A phenylalanine sits on a helix of the target, an antitoxin from Bacteroidota, with aspartates and arginines around it. This mixed oily and charged surface is the site for a helical minibinder of 90 residues. Every structure and binding outcome here is computed, and none comes from an experiment.

Target sequence: MAYEEVLTYLQDVLDAIDDMQSCFVGFPNRYDLFENDIMRRCVVERKVEIMGEAINRIRKVDASVVIPNARAIIDTRNRIIHAYDNVQADFLWSLVIRHIPELKKDIECIIADYEEQYNRENNPDFPLG

Starting binder: SEARNSAYARTMLAATRQMAEENGMEDEADDLIALFELLADAIDEGFEAWFESVAKNMVKNKPKYKKILKDLGLEQYMGFFDELEDELNQ

Predicted starting complex, target first:
Amino acid sequence: MAYEEVLTYLQDVLDAIDDMQSCFVGFPNRYDLFENDIMRRCVVERKVEIMGEAINRIRKVDASVVIPNARAIIDTRNRIIHAYDNVQADFLWSLVIRHIPELKKDIECIIADYEEQYNRENNPDFPLG
Amino acid sequence: SEARNSAYARTMLAATRQMAEENGMEDEADDLIALFELLADAIDEGFEAWFESVAKNMVKNKPKYKKILKDLGLEQYMGFFDELEDELNQ
Repeated sequence: MAYEEVLTYLQDVLDAIDDMQSCFVGFPNRYDLFENDIMRRCVVERKVEIMGEAINRIRKVDASVVIPNARAIIDTRNRIIHAYDNVQADFLWSLVIRHIPELKKDIECIIADYEEQYNRENNPDFPLG
Repeated sequence: SEARNSAYARTMLAATRQMAEENGMEDEADDLIALFELLADAIDEGFEAWFESVAKNMVKNKPKYKKILKDLGLEQYMGFFDELEDELNQ
């Protein structure tokens, strides 16, 4: 079902965000340490790839789902694929500190709205609040 | 010098995005638009190492980005890259 597919992909995005953020617990807000942290950069790169794929699948299944901060994720994924220098680190850092927190809020709200809309359409006894 | 002026960087970002859309040059301008945003973010956060990394990327590709600005009719912003280079050399 389209509902279950979209919800699965939205959860995949949220899971990738949570995994990424977990590796920054206790990490100082210092770009110079991140720039030279190959392991954390690899985690961010991998999770951005997962997010981008999930977002693309959501758009194919239900074009009405609007994710305001998806552009930053898609653009950074594309830069990861084509960049060979420190350009990736500054893009990844911007995602971690500026964009991912906003995307997380977006995904959480979209999940709640998507579930509410589905239940209204398919279960008239469900409390909508 | 506007090299550390995040509002100026965001002004250039908005103008570049608008002109790229109007001229069908979104793909060509994509990296420059992203770099203006990264630069503004680095300035606002006060992270010197981050600012230097972004600025070095922009200066490394100065001829490319100046040409994009010229092609978009934004010649008034081409001098910014020279200001940025001067800032890195201090």

Each mutant is built on and compared with the working design, the best so far, beginning with the starting binder. All changes are in the binder.

## Mutant 1: L38Y+E45M

On binder helix 2, Leu38 rests against target Asp90 and Phe91, while Glu45 touches target Ile97 and forms a salt bridge with Arg98. If the binder undergoes L38Y+E45M, the complex is predicted to form far less readily. No reliable pose emerges. Crowding by tyrosine, loss of the bridge, or both could be responsible.

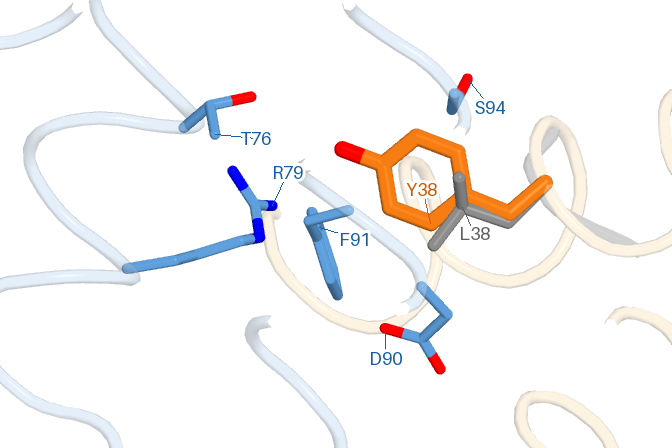
L38Y overlaid on the earlier pose near target Asp90 and Phe91, with the old side chain gray, the new one orange and target residues blue. Throughout, dashed lines are the polar contacts of just the one model drawn; the text counts only contacts that most of the models share.

## Mutant 2: D41S+K60N

Binder Asp41, on helix 2, hydrogen-bonds to target Ser94 and pairs with Arg98; binder Lys60, on helix 3, has no steady partner. For D41S+K60N, predicted binding strength shrinks sharply. The binder's placement becomes uncertain, plausibly because serine cannot offset the arginine's charge.

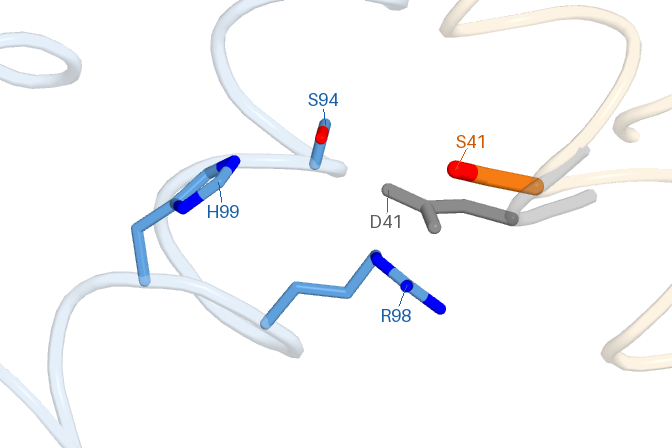
D41S with target Ser94, Arg98 and His99.

## Mutant 3: L38R+A49K

Binder Leu38 meets target Asp90 and Phe91, and Ala49 on helix 3 grazes target Tyr31 and Asp32. With L38R+A49K, binding is expected to fall far below that of the working design. No convincing complex results. Long, charged side chains may fit poorly here despite the nearby aspartates.

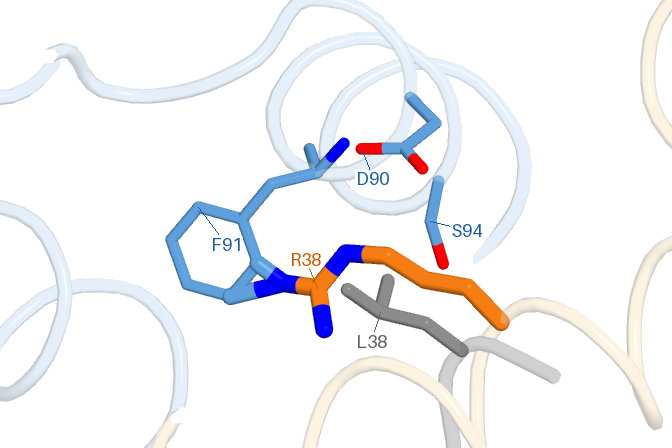
L38R beside target Asp90, Phe91 and Ser94.

## Mutant 4: D30L

Asp30 on binder helix 2 holds target Arg79 through a salt bridge and a backbone hydrogen bond. For D30L, the computed result is a loss of binding. The pose is unresolved, but removing the charge pair is a likely cost.

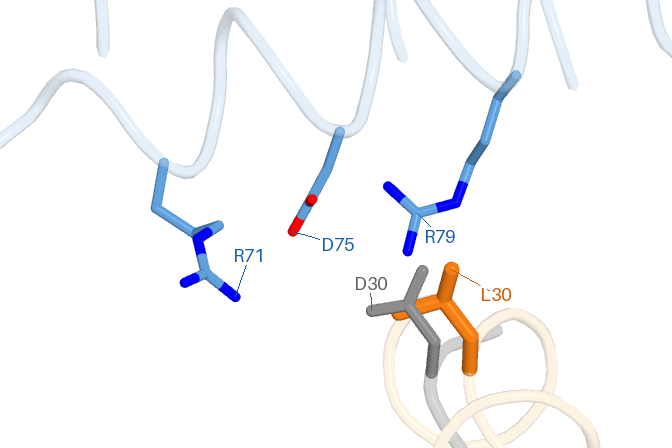
D30L near target Arg71, Asp75 and Arg79.

## Mutant 5: W50F+K60E

On binder helix 3, Trp50 nestles among target Tyr31, Asp90, Trp93, Ser94 and Ile97, whereas binder Lys60 makes no lasting contact. Put simply, W50F+K60E is predicted to bind much worse. It finds no dependable pose, and the effect of the smaller ring cannot be separated from that of the charge reversal.

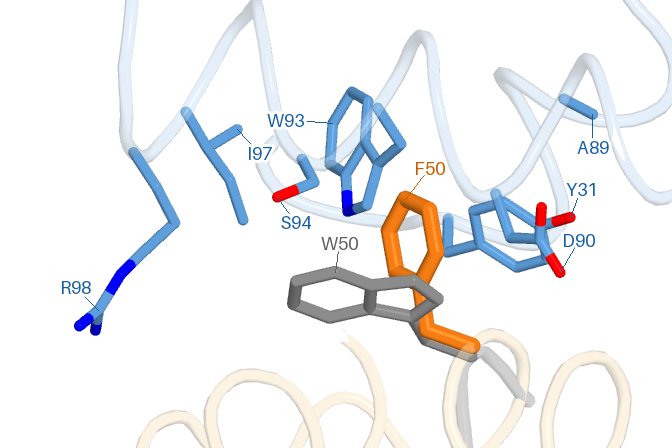
W50F overlaid on the earlier pose among target Tyr31, Trp93 and Ile97.

## Mutant 6: F47D+W50A

Phe47, in a binder loop, leans on target Asn29 and Ile97, next to the broad patch that binder Trp50 covers. As a result of F47D+W50A, modelled affinity drops steeply. The binder has no clear position, perhaps because losing both rings leaves too little nonpolar contact.

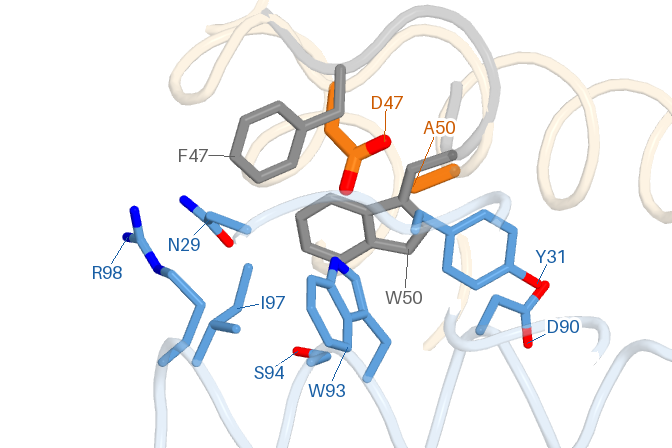
F47D+W50A overlaid on the earlier pose by target Asn29, Tyr31, Trp93 and Ile97.

## Mutant 7: A49G

Binder Ala49 only brushes target Tyr31 and Asp32. If it becomes glycine, the complex is expected to form less readily. There is no trustworthy pose to explain this, though glycine's flexibility may destabilize the start of helix 3.

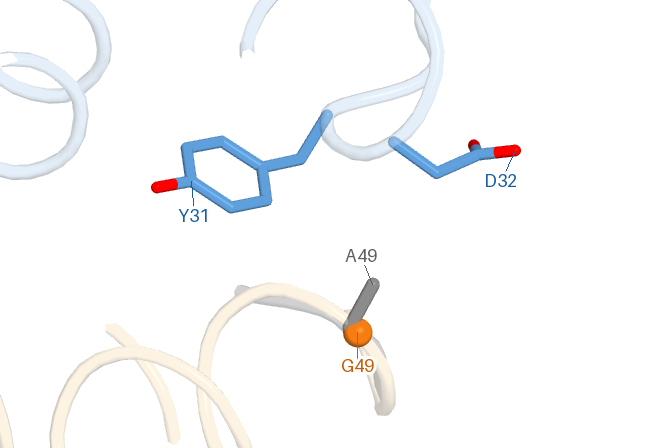
A49G next to target Tyr31 and Asp32.

## Mutant 8: D30Q+E37S+W50K

Binder Asp30 pairs with target Arg79, Glu37 on helix 2 skims target His99, and binder Trp50 covers the patch around target Trp93. For D30Q+E37S+W50K, computed binding strength shrinks greatly, with no settled pose. Lysine in a largely nonpolar patch is one suspect, and the lost salt bridge another.

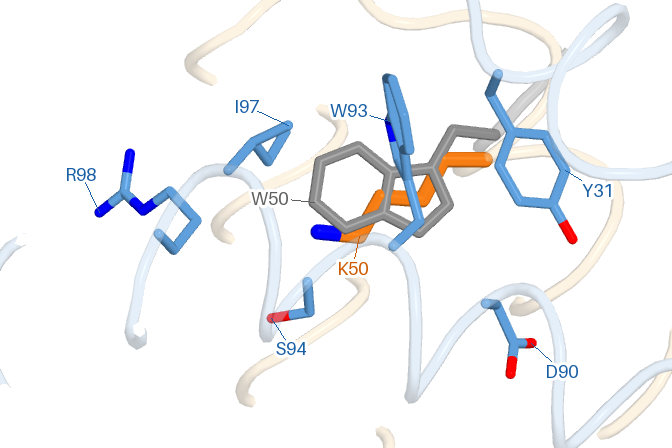
W50K overlaid on the earlier pose, facing target Tyr31, Trp93 and Ile97.

## Mutant 9: D30L+F47D

Binder Asp30 bridges to target Arg79, and binder Phe47 lies against target Asn29 and Ile97. With D30L+F47D, binding is expected to increase greatly, and this mutant becomes the working design.

Binder Asp47 touches target Tyr31 and hydrogen-bonds to its backbone, binder Glu45 gains a hydrogen bond to target Asn29, and Leu30 scarcely reaches target Arg79. Since D30L alone loses ground, F47D makes the difference in this background, probably by anchoring the loop. In mutant 6, removing Trp50 may have masked that benefit.

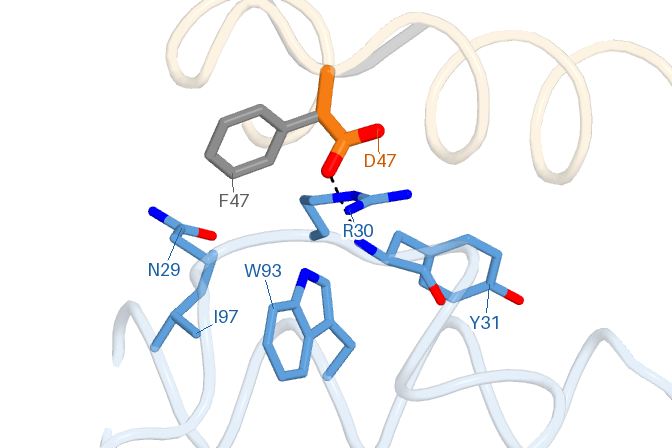
F47D with target Asn29, Tyr31 and Ile97.

## Mutant 10: L38V

Binder Leu38 sits against target Asp90 and Phe91. For L38V, the predicted result is a gain in binding, so the change is kept. Valine retains both contacts and adds target Ser94. Binder Leu35 and Glu37 now meet target Phe91 and His99 respectively, and binder Trp50 hydrogen-bonds to the backbone of target Asp90, although Ala49 leaves target Asp32. A smaller side chain may let the helices settle closer, consistent with the losses involving tyrosine and arginine here.

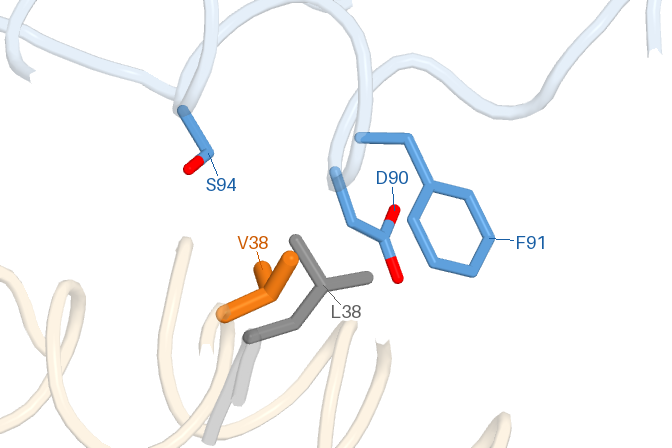
L38V against target Asp90, Phe91 and Ser94.

## Mutant 11: A34L+D41S+V54L

Ala34 on helix 2 touches target Phe91, binder Asp41 engages target Ser94 and Arg98, and Val54 on helix 3 meets target Asp90. In short, A34L+D41S+V54L is predicted to bind worse.

Leu34 adds contacts with target Asp75 and Arg79, but Leu54 hardly reaches Asp90, and binder Trp50 and Ser53 each lose a hydrogen bond. Ser41 keeps the bond to target Ser94 without the salt bridge to Arg98. That missing charge may matter, though no change is isolated.

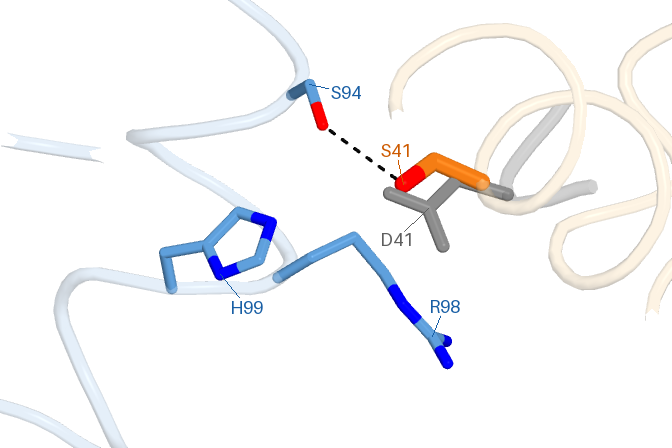
D41S beside target Ser94, Arg98 and His99.

## Mutant 12: A34L+L35F+E37S

On binder helix 2, Ala34 and Leu35 contact target Phe91, and Glu37 lies against target His99. As a result of A34L+L35F+E37S, computed affinity increases, and all three changes are carried forward.

Leu34 spans target Asp75, Arg79 and Phe91, Phe35 stays against Phe91, and Ser37 largely releases His99. Binder Arg17 gains a salt bridge to target Asp75, and binder Leu30 reaches target Asn78 and Arg79. Fuller packing probably helps, with the credit belonging to the set.

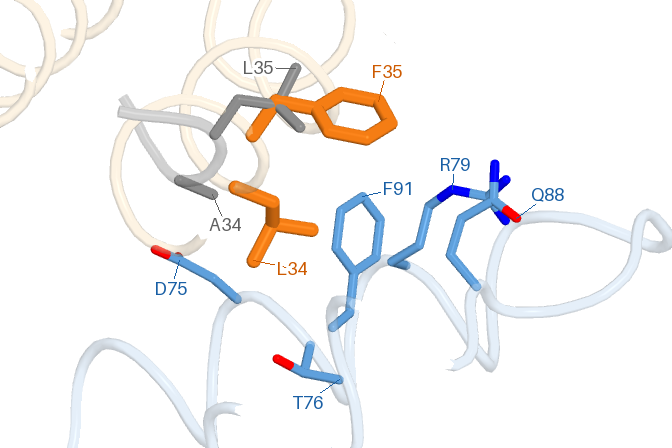
A34L+L35F near target Asp75, Arg79 and Phe91.

## Mutant 13: Y8F+V54L

Tyr8 on binder helix 1 has no steady target contact, while Val54 touches target Asp90. If the binder undergoes Y8F+V54L, the complex is predicted to form about as readily, so neither change is kept. Phe8 remains unengaged. Leu54 adds contact with target Phe91 and a backbone hydrogen bond to Asp90, but binder Val38 loses its Asp90 contact, so the effects may cancel.

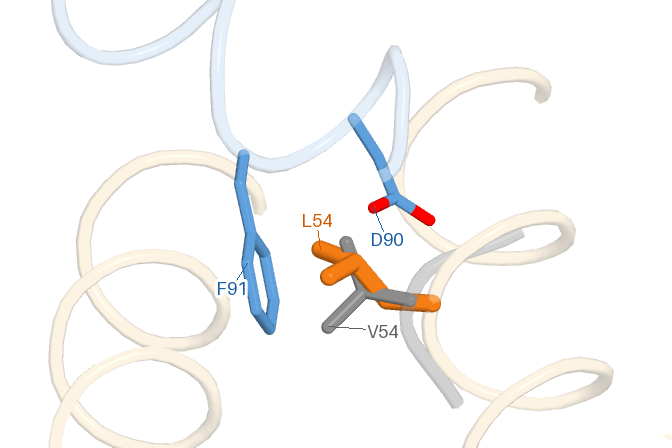
V54L with target Asp90 and Phe91.

## Mutant 14: F35Y

Binder Phe35 lies against target Phe91. For F35Y, modelled binding strength persists, and the working design stands. Tyrosine makes the same contact, suggesting that its hydroxyl adds little.

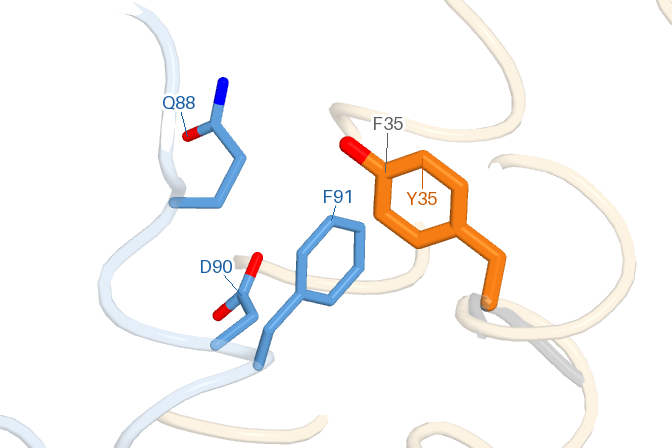
F35Y near target Gln88, Asp90 and Phe91.

## Mutant 15: F35Y+W50F

Binder Phe35 meets target Phe91, and binder Trp50 covers the patch around target Trp93. With F35Y+W50F, binding is expected to stay level with the working design, which is retained. Both new rings keep the same packing partners, though binder Ser53 loses a hydrogen bond to target Asp90. Phenylalanine apparently suffices at position 50 here, so mutant 5 may reflect K60E or a less forgiving starting interface.

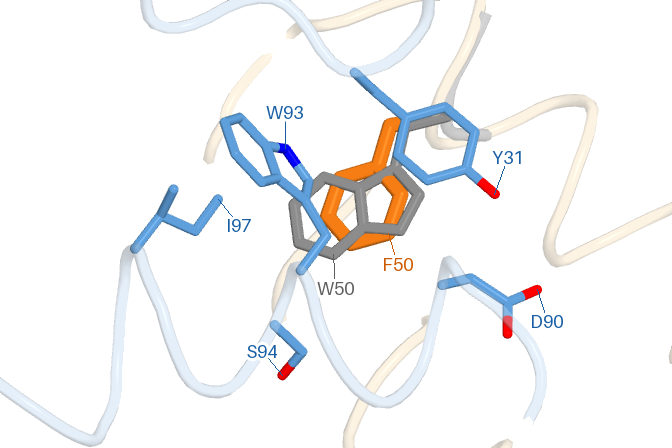
W50F among target Tyr31, Trp93 and Ile97.

## Mutant 16: R17A+E45K

Arg17 on binder helix 1 pairs with target Asp75 while touching the like-charged Arg71. Binder Glu45 engages target Asn29, Ile97 and Arg98. For R17A+E45K, the computed result is a large loss of binding.

Ala17 just grazes Arg71, Lys45 keeps only Ile97, and binder Asp44 also loses its salt bridge to Arg98. Placing a positive charge beside that arginine is the likeliest cause, though the alanine may contribute.

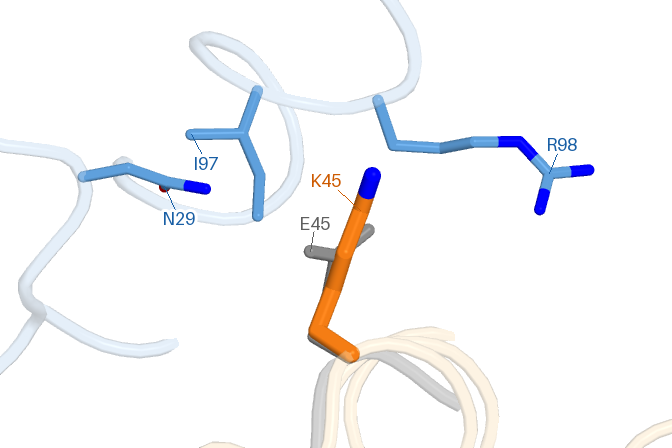
E45K by target Asn29, Ile97 and Arg98.

## Mutant 17: R10D+R17S+N57Y

On helix 1, Arg10 sits near target Arg98 and Arg17 bridges to target Asp75; Asn57 on helix 3 hydrogen-bonds to target Asp90. The upshot for R10D+R17S+N57Y is weaker predicted binding. Asp10 finds no steady partner, while Ser17 and Tyr57 only brush target Arg71 and Asp90 respectively. The lost polar contacts seem to outweigh any relief of repulsion.

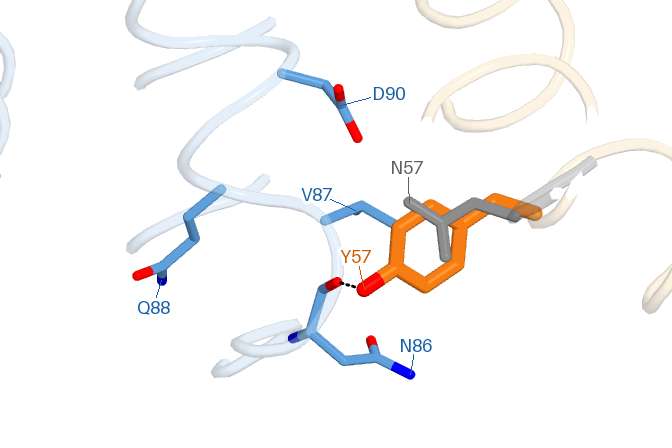
N57Y near target Val87, Gln88 and Asp90.

## Mutant 18: R17Q

Binder Arg17 contacts both target Asp75 and Arg71. After R17Q, predicted affinity holds, and the working design is unchanged. Glutamine still rests on Arg71 but gives up the salt bridge along with the repulsion, perhaps an even trade.

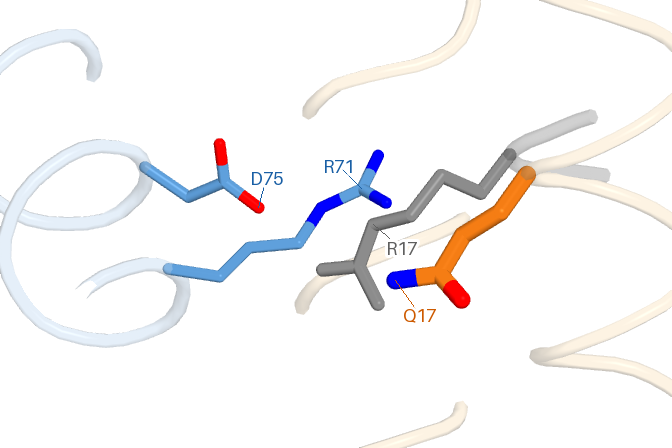
R17Q with target Arg71 and Asp75.

## The final design and what the target wants

The best design overall is mutant 12, which carries D30L+A34L+L35F+E37S+L38V+F47D. It has a confidently modelled interface and is predicted to bind far better than the starting binder.

Final binder: SEARNSAYARTMLAATRQMAEENGMEDEALDLILFFSVLADAIDEGDEAWFESVAKNMVKNKPKYKKILKDLGLEQYMGFFDELEDELNQ

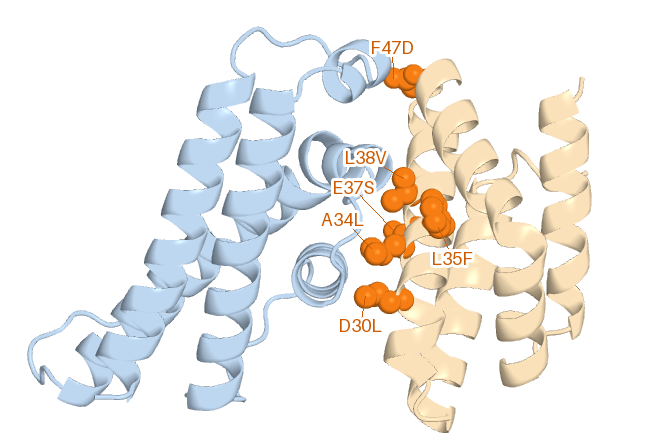
The final complex, with the target pale blue, the binder pale orange and side chains that differ from the start as orange spheres.

The predictions favor nonpolar packing around target Phe91: a compact valine at binder position 38 and, supported as part of a set, leucine at 34 with phenylalanine or tyrosine at 35. They favor an aromatic ring at 50 against target Tyr31, Trp93 and Ile97, with phenylalanine matching tryptophan in the improved interface.

Around that core, they favor aspartate at 47 to bond with the backbone of target Tyr31, a benefit seen alongside binder Leu30. Acidic residues at 41, 44 and 45 complement target Arg98, and binder Ser53 and Asn57 supply hydrogen bonds to target Asp90. Position 17 accepts arginine or glutamine.

The predictions disfavor glycine at 49. On evidence from combined changes, they also argue against bulky or positive residues at 38, removing the negative charge at 41 or 45, and giving up the ring at 50.